The target is a Rap1a immunity protein domain-containing protein from Hyphomicrobiales.

Target sequence: MYEIRRISIAAILLAAGLSQPAFSQANVMGVGNLTCKQLIDMGDNEFRTASIISWVGGFASALNMVSMSSGRPVRDLAGIEPEFITKPIVAYCTKYPEKAVFPAIEAFIVRLPEKEFKLPMKP

Starting antibody Fv, numbered sequentially along each chain: VH: EVKLEESGAELVRPGASVTLSCAASGYTFTSSYIHWVKQPPVGGLEWIGTLNPRTGSTAYNQNFKGRATLTADKSSSTAYMELRSLTSEDSAVYYCTREGFETSDDGGVYYIDYWGQGTSVTVSS VL: DIQMTQSPSSLSASLGGKVTITCQSSQDIIGYIGWYQHKPGKGPRLLIHYTSDLAPDIPSRFSGSGSGRDYSFSISNLEPEDTATYYCLQMLKPPYTFGAGTKLELK

Modelled complex:
């Protein structure tokens, strides 16, 4: 019903313990577990860029796979240029080096429009 | 020069539907999300929803879900909003907007950068 | 939903002066805030995005600052053209929400 359909990626992310300071950080690996200073200190190079794109893309895809298995709409990942992902995250981390990277990743994901998944999965 | 040209004023009866149009020019229509925003005669601005013109995917403010439908026609670079089951509370100016992304030295975040001139909708009883 | 509490609702100020408008969000919006100028009969105009970044062709007498839940917008060297309603907007997550607006009048 209405409330069930409103369960968003942001709610799923929060339920995964990301709203819990110590345990949330322990349950995330890679770029999503870095501080902004750590990300910026990697330098402006292709390795940092690829690391951000791969992590964020993989995470968004995994959330879509969970949504499909639950019969929920998927986030629209089509046609996203790499800089659409990387520049907002780098800009945020440049302004707030003391903050975690993950909130900027979450902001990218939750803004993506939804598309109904058309598989005959339910009787 | 980016332009969002909206359709003309509408006068409609309660319970009817209206479809507003937003013709985009000066940029690649499918490269940017379109948002719609309501401005009632009294009060502030309210976000209605977002459309990806490339894919047709949408997000809606819960206050409009089920009553608003956002679509696009790529061939004419035109976005549309259909608003159904109109009441006097729907009398407002409606804006289409473009979501921008700055590629400056500092990078940027997503933001609404261009607005149409607004379409006045009056729901008369 | 993220609430944006904008203050004050109205201002009167003198030419050449300075005004400051604030927005407080109900949750940390990590700088995902923009400031808009709205004049009757026109669409709003973007002034500031991402807390402090000037939009193209916006003069530096417009400025923004803040972090977390607390954000400020200022206009210095006020000109007659600055008579307008000003809004903040958070774009961290949907539903995207505006402040209630601040009506600025020049004396």

All structures and changes in binding described here come from calculation, not from experiment.

What happens with glutamate in place of VL Lys93?

Prediction: The mutation is strongly disfavored by the calculation. In CDR-L3, the lysine packs against the target's Val110. The variant yields no reliable binding pose, so its contacts cannot explain the result. The starting design remains the reference.

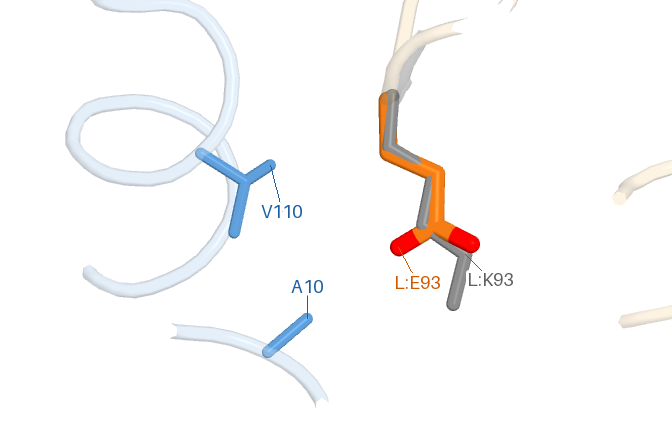
Glutamate in place of VL Lys93, overlaid on the earlier pose near target Ala10 and Val110, with the old side chain gray, the new one orange and target residues blue. Only one of the repeated predictions is pictured each time, with dashes for its possible hydrogen bonds; the description keeps to bonds found in a majority of the models.

How does aspartate in place of VL Ser52 fare?

Prediction: It is expected to enhance affinity and becomes the reference. In CDR-L2, the serine's hydrogen bond to target Lys95 turns into a salt bridge. That charge pairing probably outweighs the loss of a hydrogen bond from VL Tyr50 to the backbone of target Tyr92.

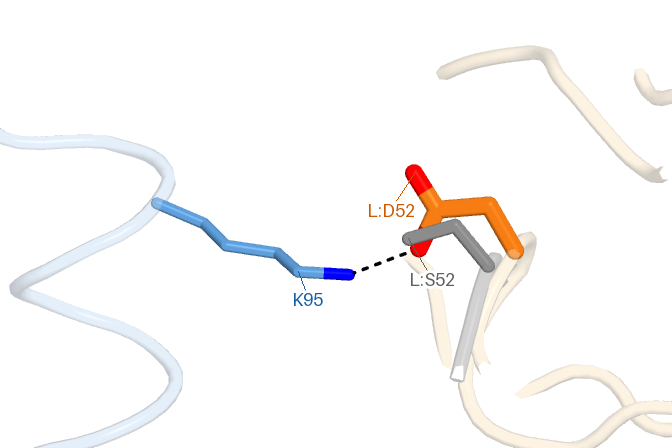
Aspartate in place of VL Ser52, with target Lys95.

What about leucine in place of VL Thr51, next door?

Prediction: This step is predicted to be neutral and is not kept. The threonine has no consistent target contact, and leucine only grazes the target's Lys95 and Tyr96. VL Tyr50 gains packing on target Tyr92, while VL Lys93 loses its contact with target Val110.

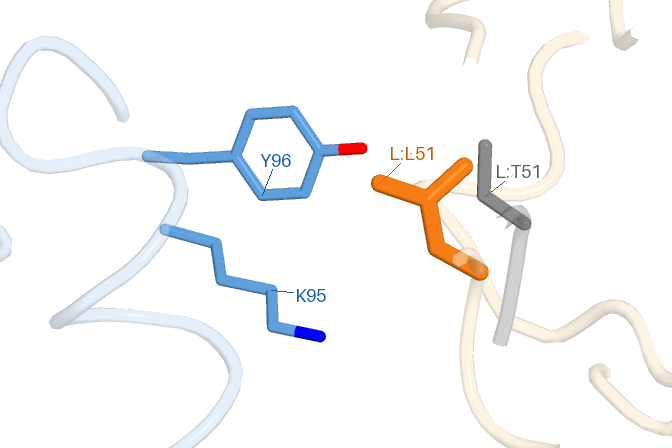
Leucine in place of VL Thr51, with target Lys95 and Tyr96.

What does glutamate in place of VL Lys93 do with VL Asp52 present?

Prediction: Here the calculation favors it, and it joins the reference. The lysine's packing on target Val110 fades to a glancing touch, which does not explain the gain. Given the opposite result in the first step, the benefit may depend on the surrounding sequence or reflect uncertainty in the modelled pose.

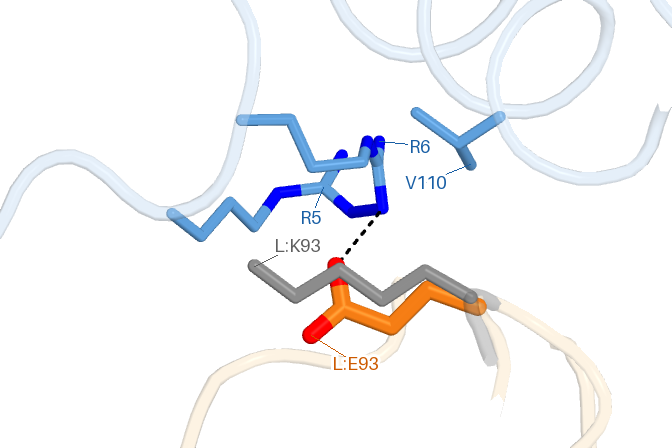
Glutamate in place of VL Lys93, with target Arg5, Arg6 and Val110.

What is the effect of alanine in place of VH Ser31?

Prediction: It is predicted to be deleterious, so the serine stays. Neither residue at this CDR-H1 position makes lasting contact with the target. A salt bridge between VL Asp28 and target Lys99 disappears, but nothing local accounts for that.

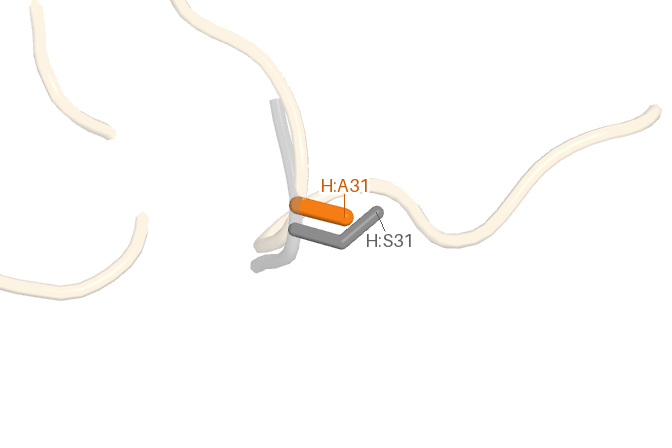
Alanine in place of VH Ser31, with no target residue close enough to draw.

How do methionine in place of VH Tyr110 and histidine in place of VL Asp52 fare together?

Prediction: The pair is expected to reduce affinity sharply and is dropped. In CDR-H3, the tyrosine packs against the target's Phe84, Pro88, Phe108 and Arg111 and hydrogen-bonds to the Phe84 backbone. Methionine lacks its ring and hydroxyl, while histidine removes the negative charge facing target Lys95. No dependable pose emerges, and either mutation could be responsible.

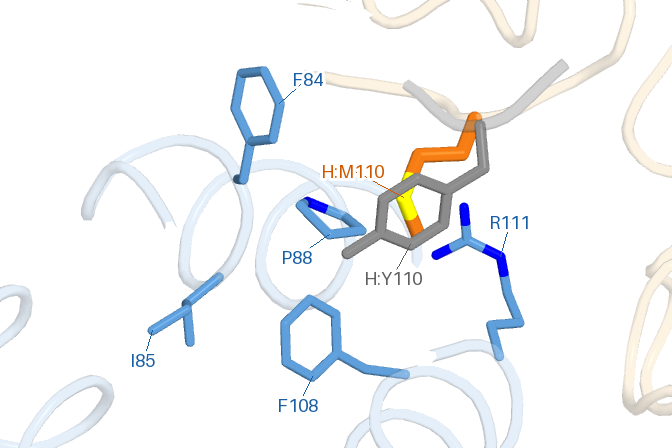
Methionine in place of VH Tyr110, with target Phe84, Ile85, Pro88, Phe108 and Arg111.

What comes of aspartate in place of VH Glu102 along with serine in place of VH Gly108?

Prediction: This CDR-H3 pair is predicted to be beneficial, and both enter the reference. Neither acid at VH position 102 holds a target contact. The serine brushes the target's Lys87, Pro88 and Ala91, where glycine had no regular contact. A change in loop shape might contribute, but neither mutation can be credited alone.

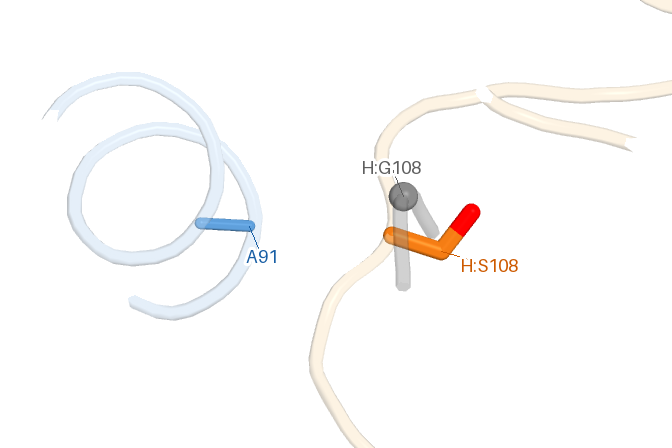
Serine in place of VH Gly108, with target Ala91.

What happens with valine in place of VL Ile30?

Prediction: The calculation disfavors it, and isoleucine is retained. In CDR-L1, the isoleucine lies against the target's Tyr92 and Pro103. Valine, one carbon smaller, keeps only the Tyr92 contact, suggesting that this hydrophobic patch needs the longer reach.

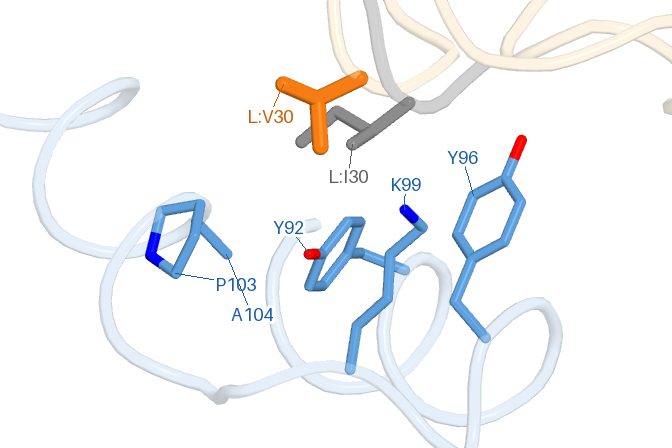
Valine in place of VL Ile30, with target Tyr92, Tyr96, Lys99, Pro103 and Ala104.

What about arginine in place of VH Ser57 combined with leucine in place of VH Phe101?

Prediction: Together they are predicted to be highly deleterious, and neither is kept. The CDR-H2 serine hydrogen-bonds to target Asp76 and fits against it, Pro113 and Lys115. The CDR-H3 phenylalanine covers the target's Glu83, Phe84, Lys87 and Pro88. Arginine may crowd the first site and leucine may underfill the second, but the variant has no trustworthy pose and their effects cannot be separated.

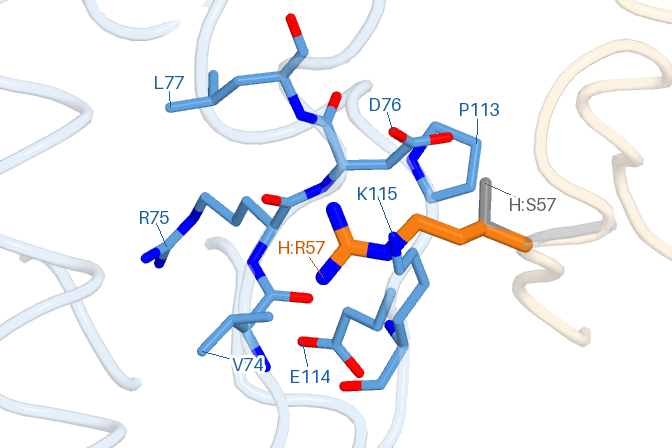
Arginine in place of VH Ser57, overlaid on the earlier pose near target Val74 to Leu77 and Pro113 to Lys115.

How does arginine in place of VH Ser108 fare?

Prediction: Expect reduced affinity, so the reference is unchanged. The serine's light contacts with the target's Lys87, Pro88 and Ala91 vanish, and arginine finds no steady partner. A long, positive side chain may be poorly suited to a spot near Lys87.

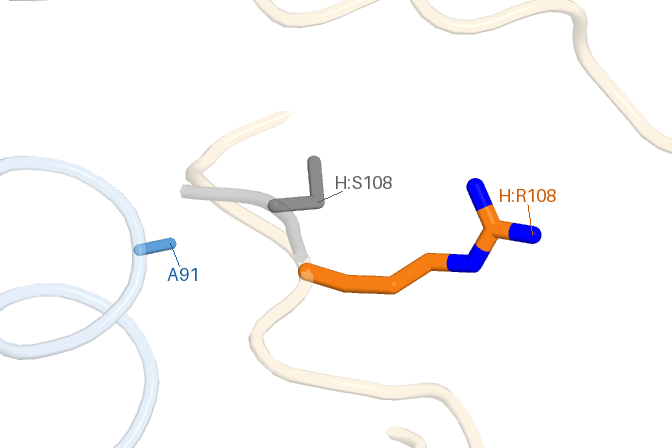
Arginine in place of VH Ser108, with target Ala91.

What does serine in place of VH Tyr33 do?

Prediction: It is heavily disfavored by the calculation and is discarded. The CDR-H1 ring rests on the target's Phe84 and Pro113, and serine holds neither. VH Asn52 and VH Thr55 also lose their hydrogen bonds to target Asp76, and VH Arg54 leaves target Gly79, so the ring may help seat CDR-H2. New contacts from VL Leu92 to target Ala107 and from VL Tyr96 to target Arg111 do not compensate.

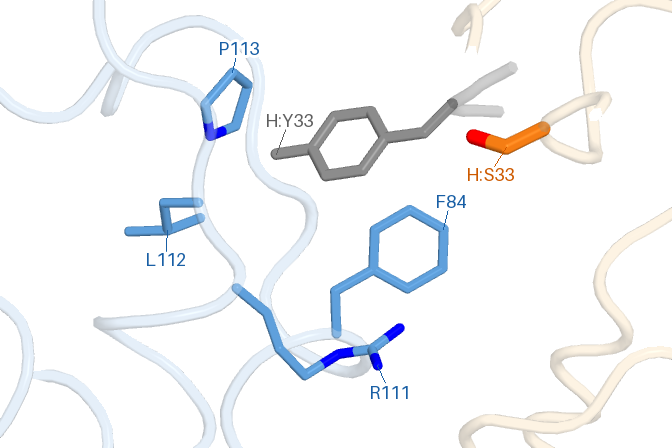
Serine in place of VH Tyr33, with target Phe84, Arg111, Leu112 and Pro113.

What follows from glutamine in place of VH Asp105?

Prediction: Modelled affinity is essentially unchanged, and the aspartate stays. This CDR-H3 position trades a faint contact with target Lys87 for a faint one with target Asp44, suggesting a peripheral role. Elsewhere, VH Tyr33 gains packing on target Arg111, while VH Tyr110 loses packing on target Phe84.

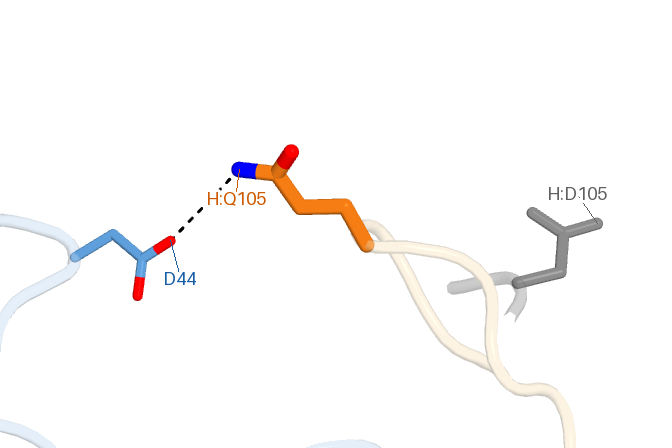
Glutamine in place of VH Asp105, with target Asp44 and the old binder overlaid on the new pose.

What is the effect of alanine in place of VL Ile30?

Prediction: This mutation is expected to reduce affinity and is set aside. Like valine, alanine still meets target Tyr92 but loses target Pro103. Both results suggest that the isoleucine's value lies in spanning the two.

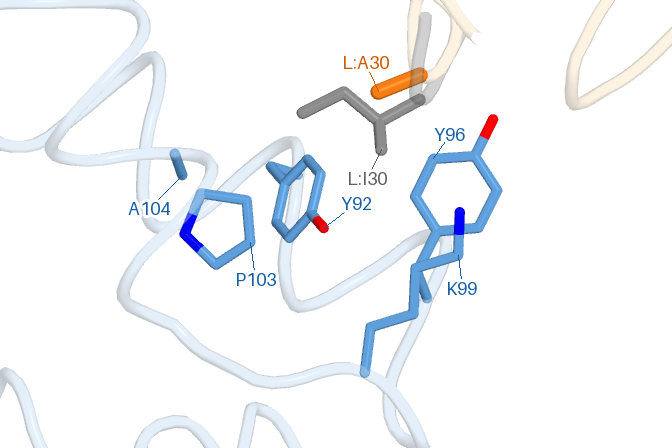
Alanine in place of VL Ile30, with target Tyr92, Tyr96, Lys99, Pro103 and Ala104.

How does glutamate in place of both VH Tyr110 and VL Gly31 fare?

Prediction: The calculation strongly disfavors the combination, and the reference stands. VH Glu110 forms a salt bridge and a backbone hydrogen bond with target Arg111 and still packs on it and Pro88, but loses Phe84 and Phe108. In CDR-L1, VL Glu31 packs on target Tyr96, which glycine only skimmed, and pairs with target Lys99.

Other contacts shift too: VL Pro94 leaves the target's Val110 and Arg111, and VL Tyr50 leaves target Ala91. The new salt bridges apparently cannot repay the lost packing, though neither mutation is isolated.

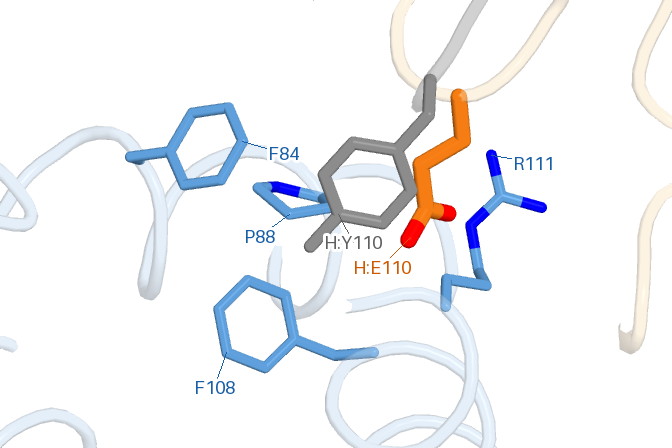
Glutamate in place of VH Tyr110, with target Phe84, Pro88, Phe108 and Arg111.

What happens with aspartate in place of VL Pro94?

Prediction: It is predicted to be severely deleterious, so proline remains. The proline packs on the target's Val110 and Arg111, while aspartate engages neither, despite the arginine's opposite charge. The backbone hydrogen bond between VH Thr58 and target Glu114 is also lost, although VL Tyr50 and VL Leu92 pick up contacts. Proline probably supplies both a nonpolar surface and rigidity to CDR-L3.

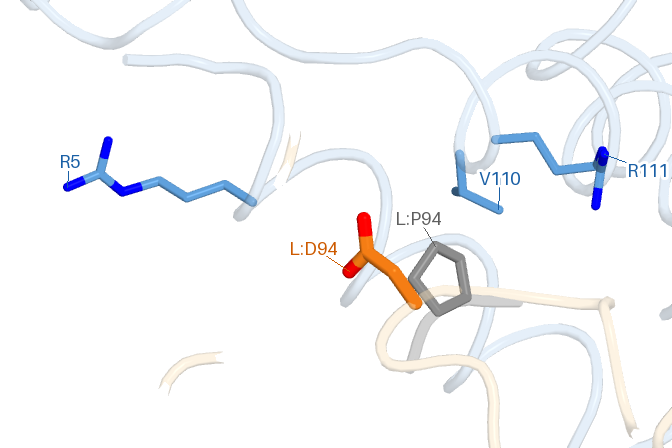
Aspartate in place of VL Pro94, with target Arg5, Val110 and Arg111.

What about arginine in place of VH Tyr110?

Prediction: A large drop in affinity is expected, and the mutation is not adopted. The tyrosine's packing and its hydrogen bond to target Phe84 give way to just a backbone hydrogen bond with target Arg111. VH Val109 also loses target Pro88, and VL Pro94 loses target Arg111, which VL Tyr96 now contacts. This step isolates VH position 110 and, in line with the methionine and glutamate variants, suggests that the site needs the tyrosine's broad ring.

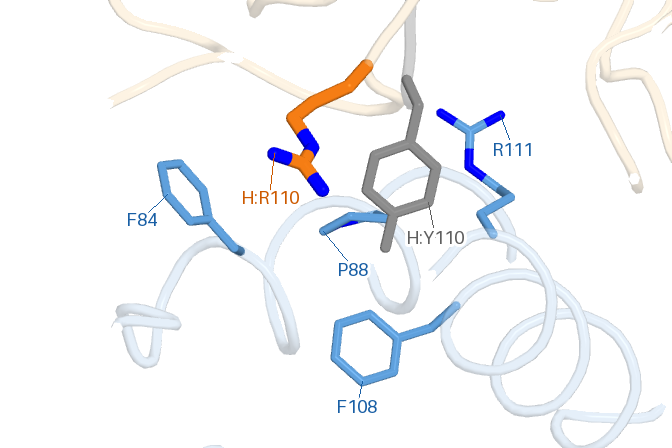
Arginine in place of VH Tyr110, with target Phe84, Pro88, Phe108 and Arg111.

The best design overall carries VL Asp52, VL Glu93, VH Asp102 and VH Ser108. The calculation favors it over the start by a wide margin and models its interface confidently. In this model, VL Glu93 forms a salt bridge with target Arg6, a possible reason for its benefit that was not evident when it was introduced.

Final sequence: VH: EVKLEESGAELVRPGASVTLSCAASGYTFTSSYIHWVKQPPVGGLEWIGTLNPRTGSTAYNQNFKGRATLTADKSSSTAYMELRSLTSEDSAVYYCTREGFDTSDDGSVYYIDYWGQGTSVTVSS VL: DIQMTQSPSSLSASLGGKVTITCQSSQDIIGYIGWYQHKPGKGPRLLIHYTDDLAPDIPSRFSGSGSGRDYSFSISNLEPEDTATYYCLQMLEPPYTFGAGTKLELK

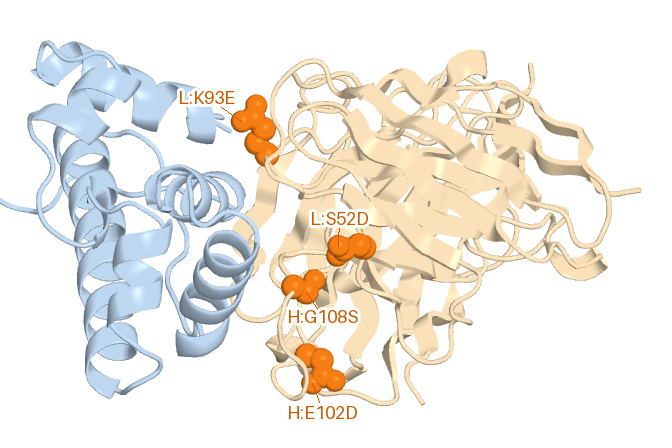
The final complex, with the target pale blue, the binder pale orange and side chains that differ from the start as orange spheres.

Against this target, the predictions favor well-fitted rings and hydrophobic side chains: VH Tyr110 on the target's Phe84, Pro88 and Phe108, VH Tyr33 on Phe84 and Pro113, VL Pro94 on Val110 and Arg111, and VL Ile30 across Tyr92 and Pro103. VH Phe101 and the small polar CDR-H2 residues around target Asp76 also carry the modelled interface, though the evidence for their side-chain preferences is less direct.

Around that packing, the predictions favor acids facing the target's basic residues, most clearly VL Asp52 opposite Lys95 and, with more doubt, VL Glu93 near Arg6. They favor VH Asp102 and VH Ser108 as a pair, and keeping VH Ser31. They disfavor arginine at VH position 108, shrinking VH Tyr33 or VL Ile30, and exchanging VH Tyr110 or VL Pro94 for a charged residue, even with an opposite charge nearby.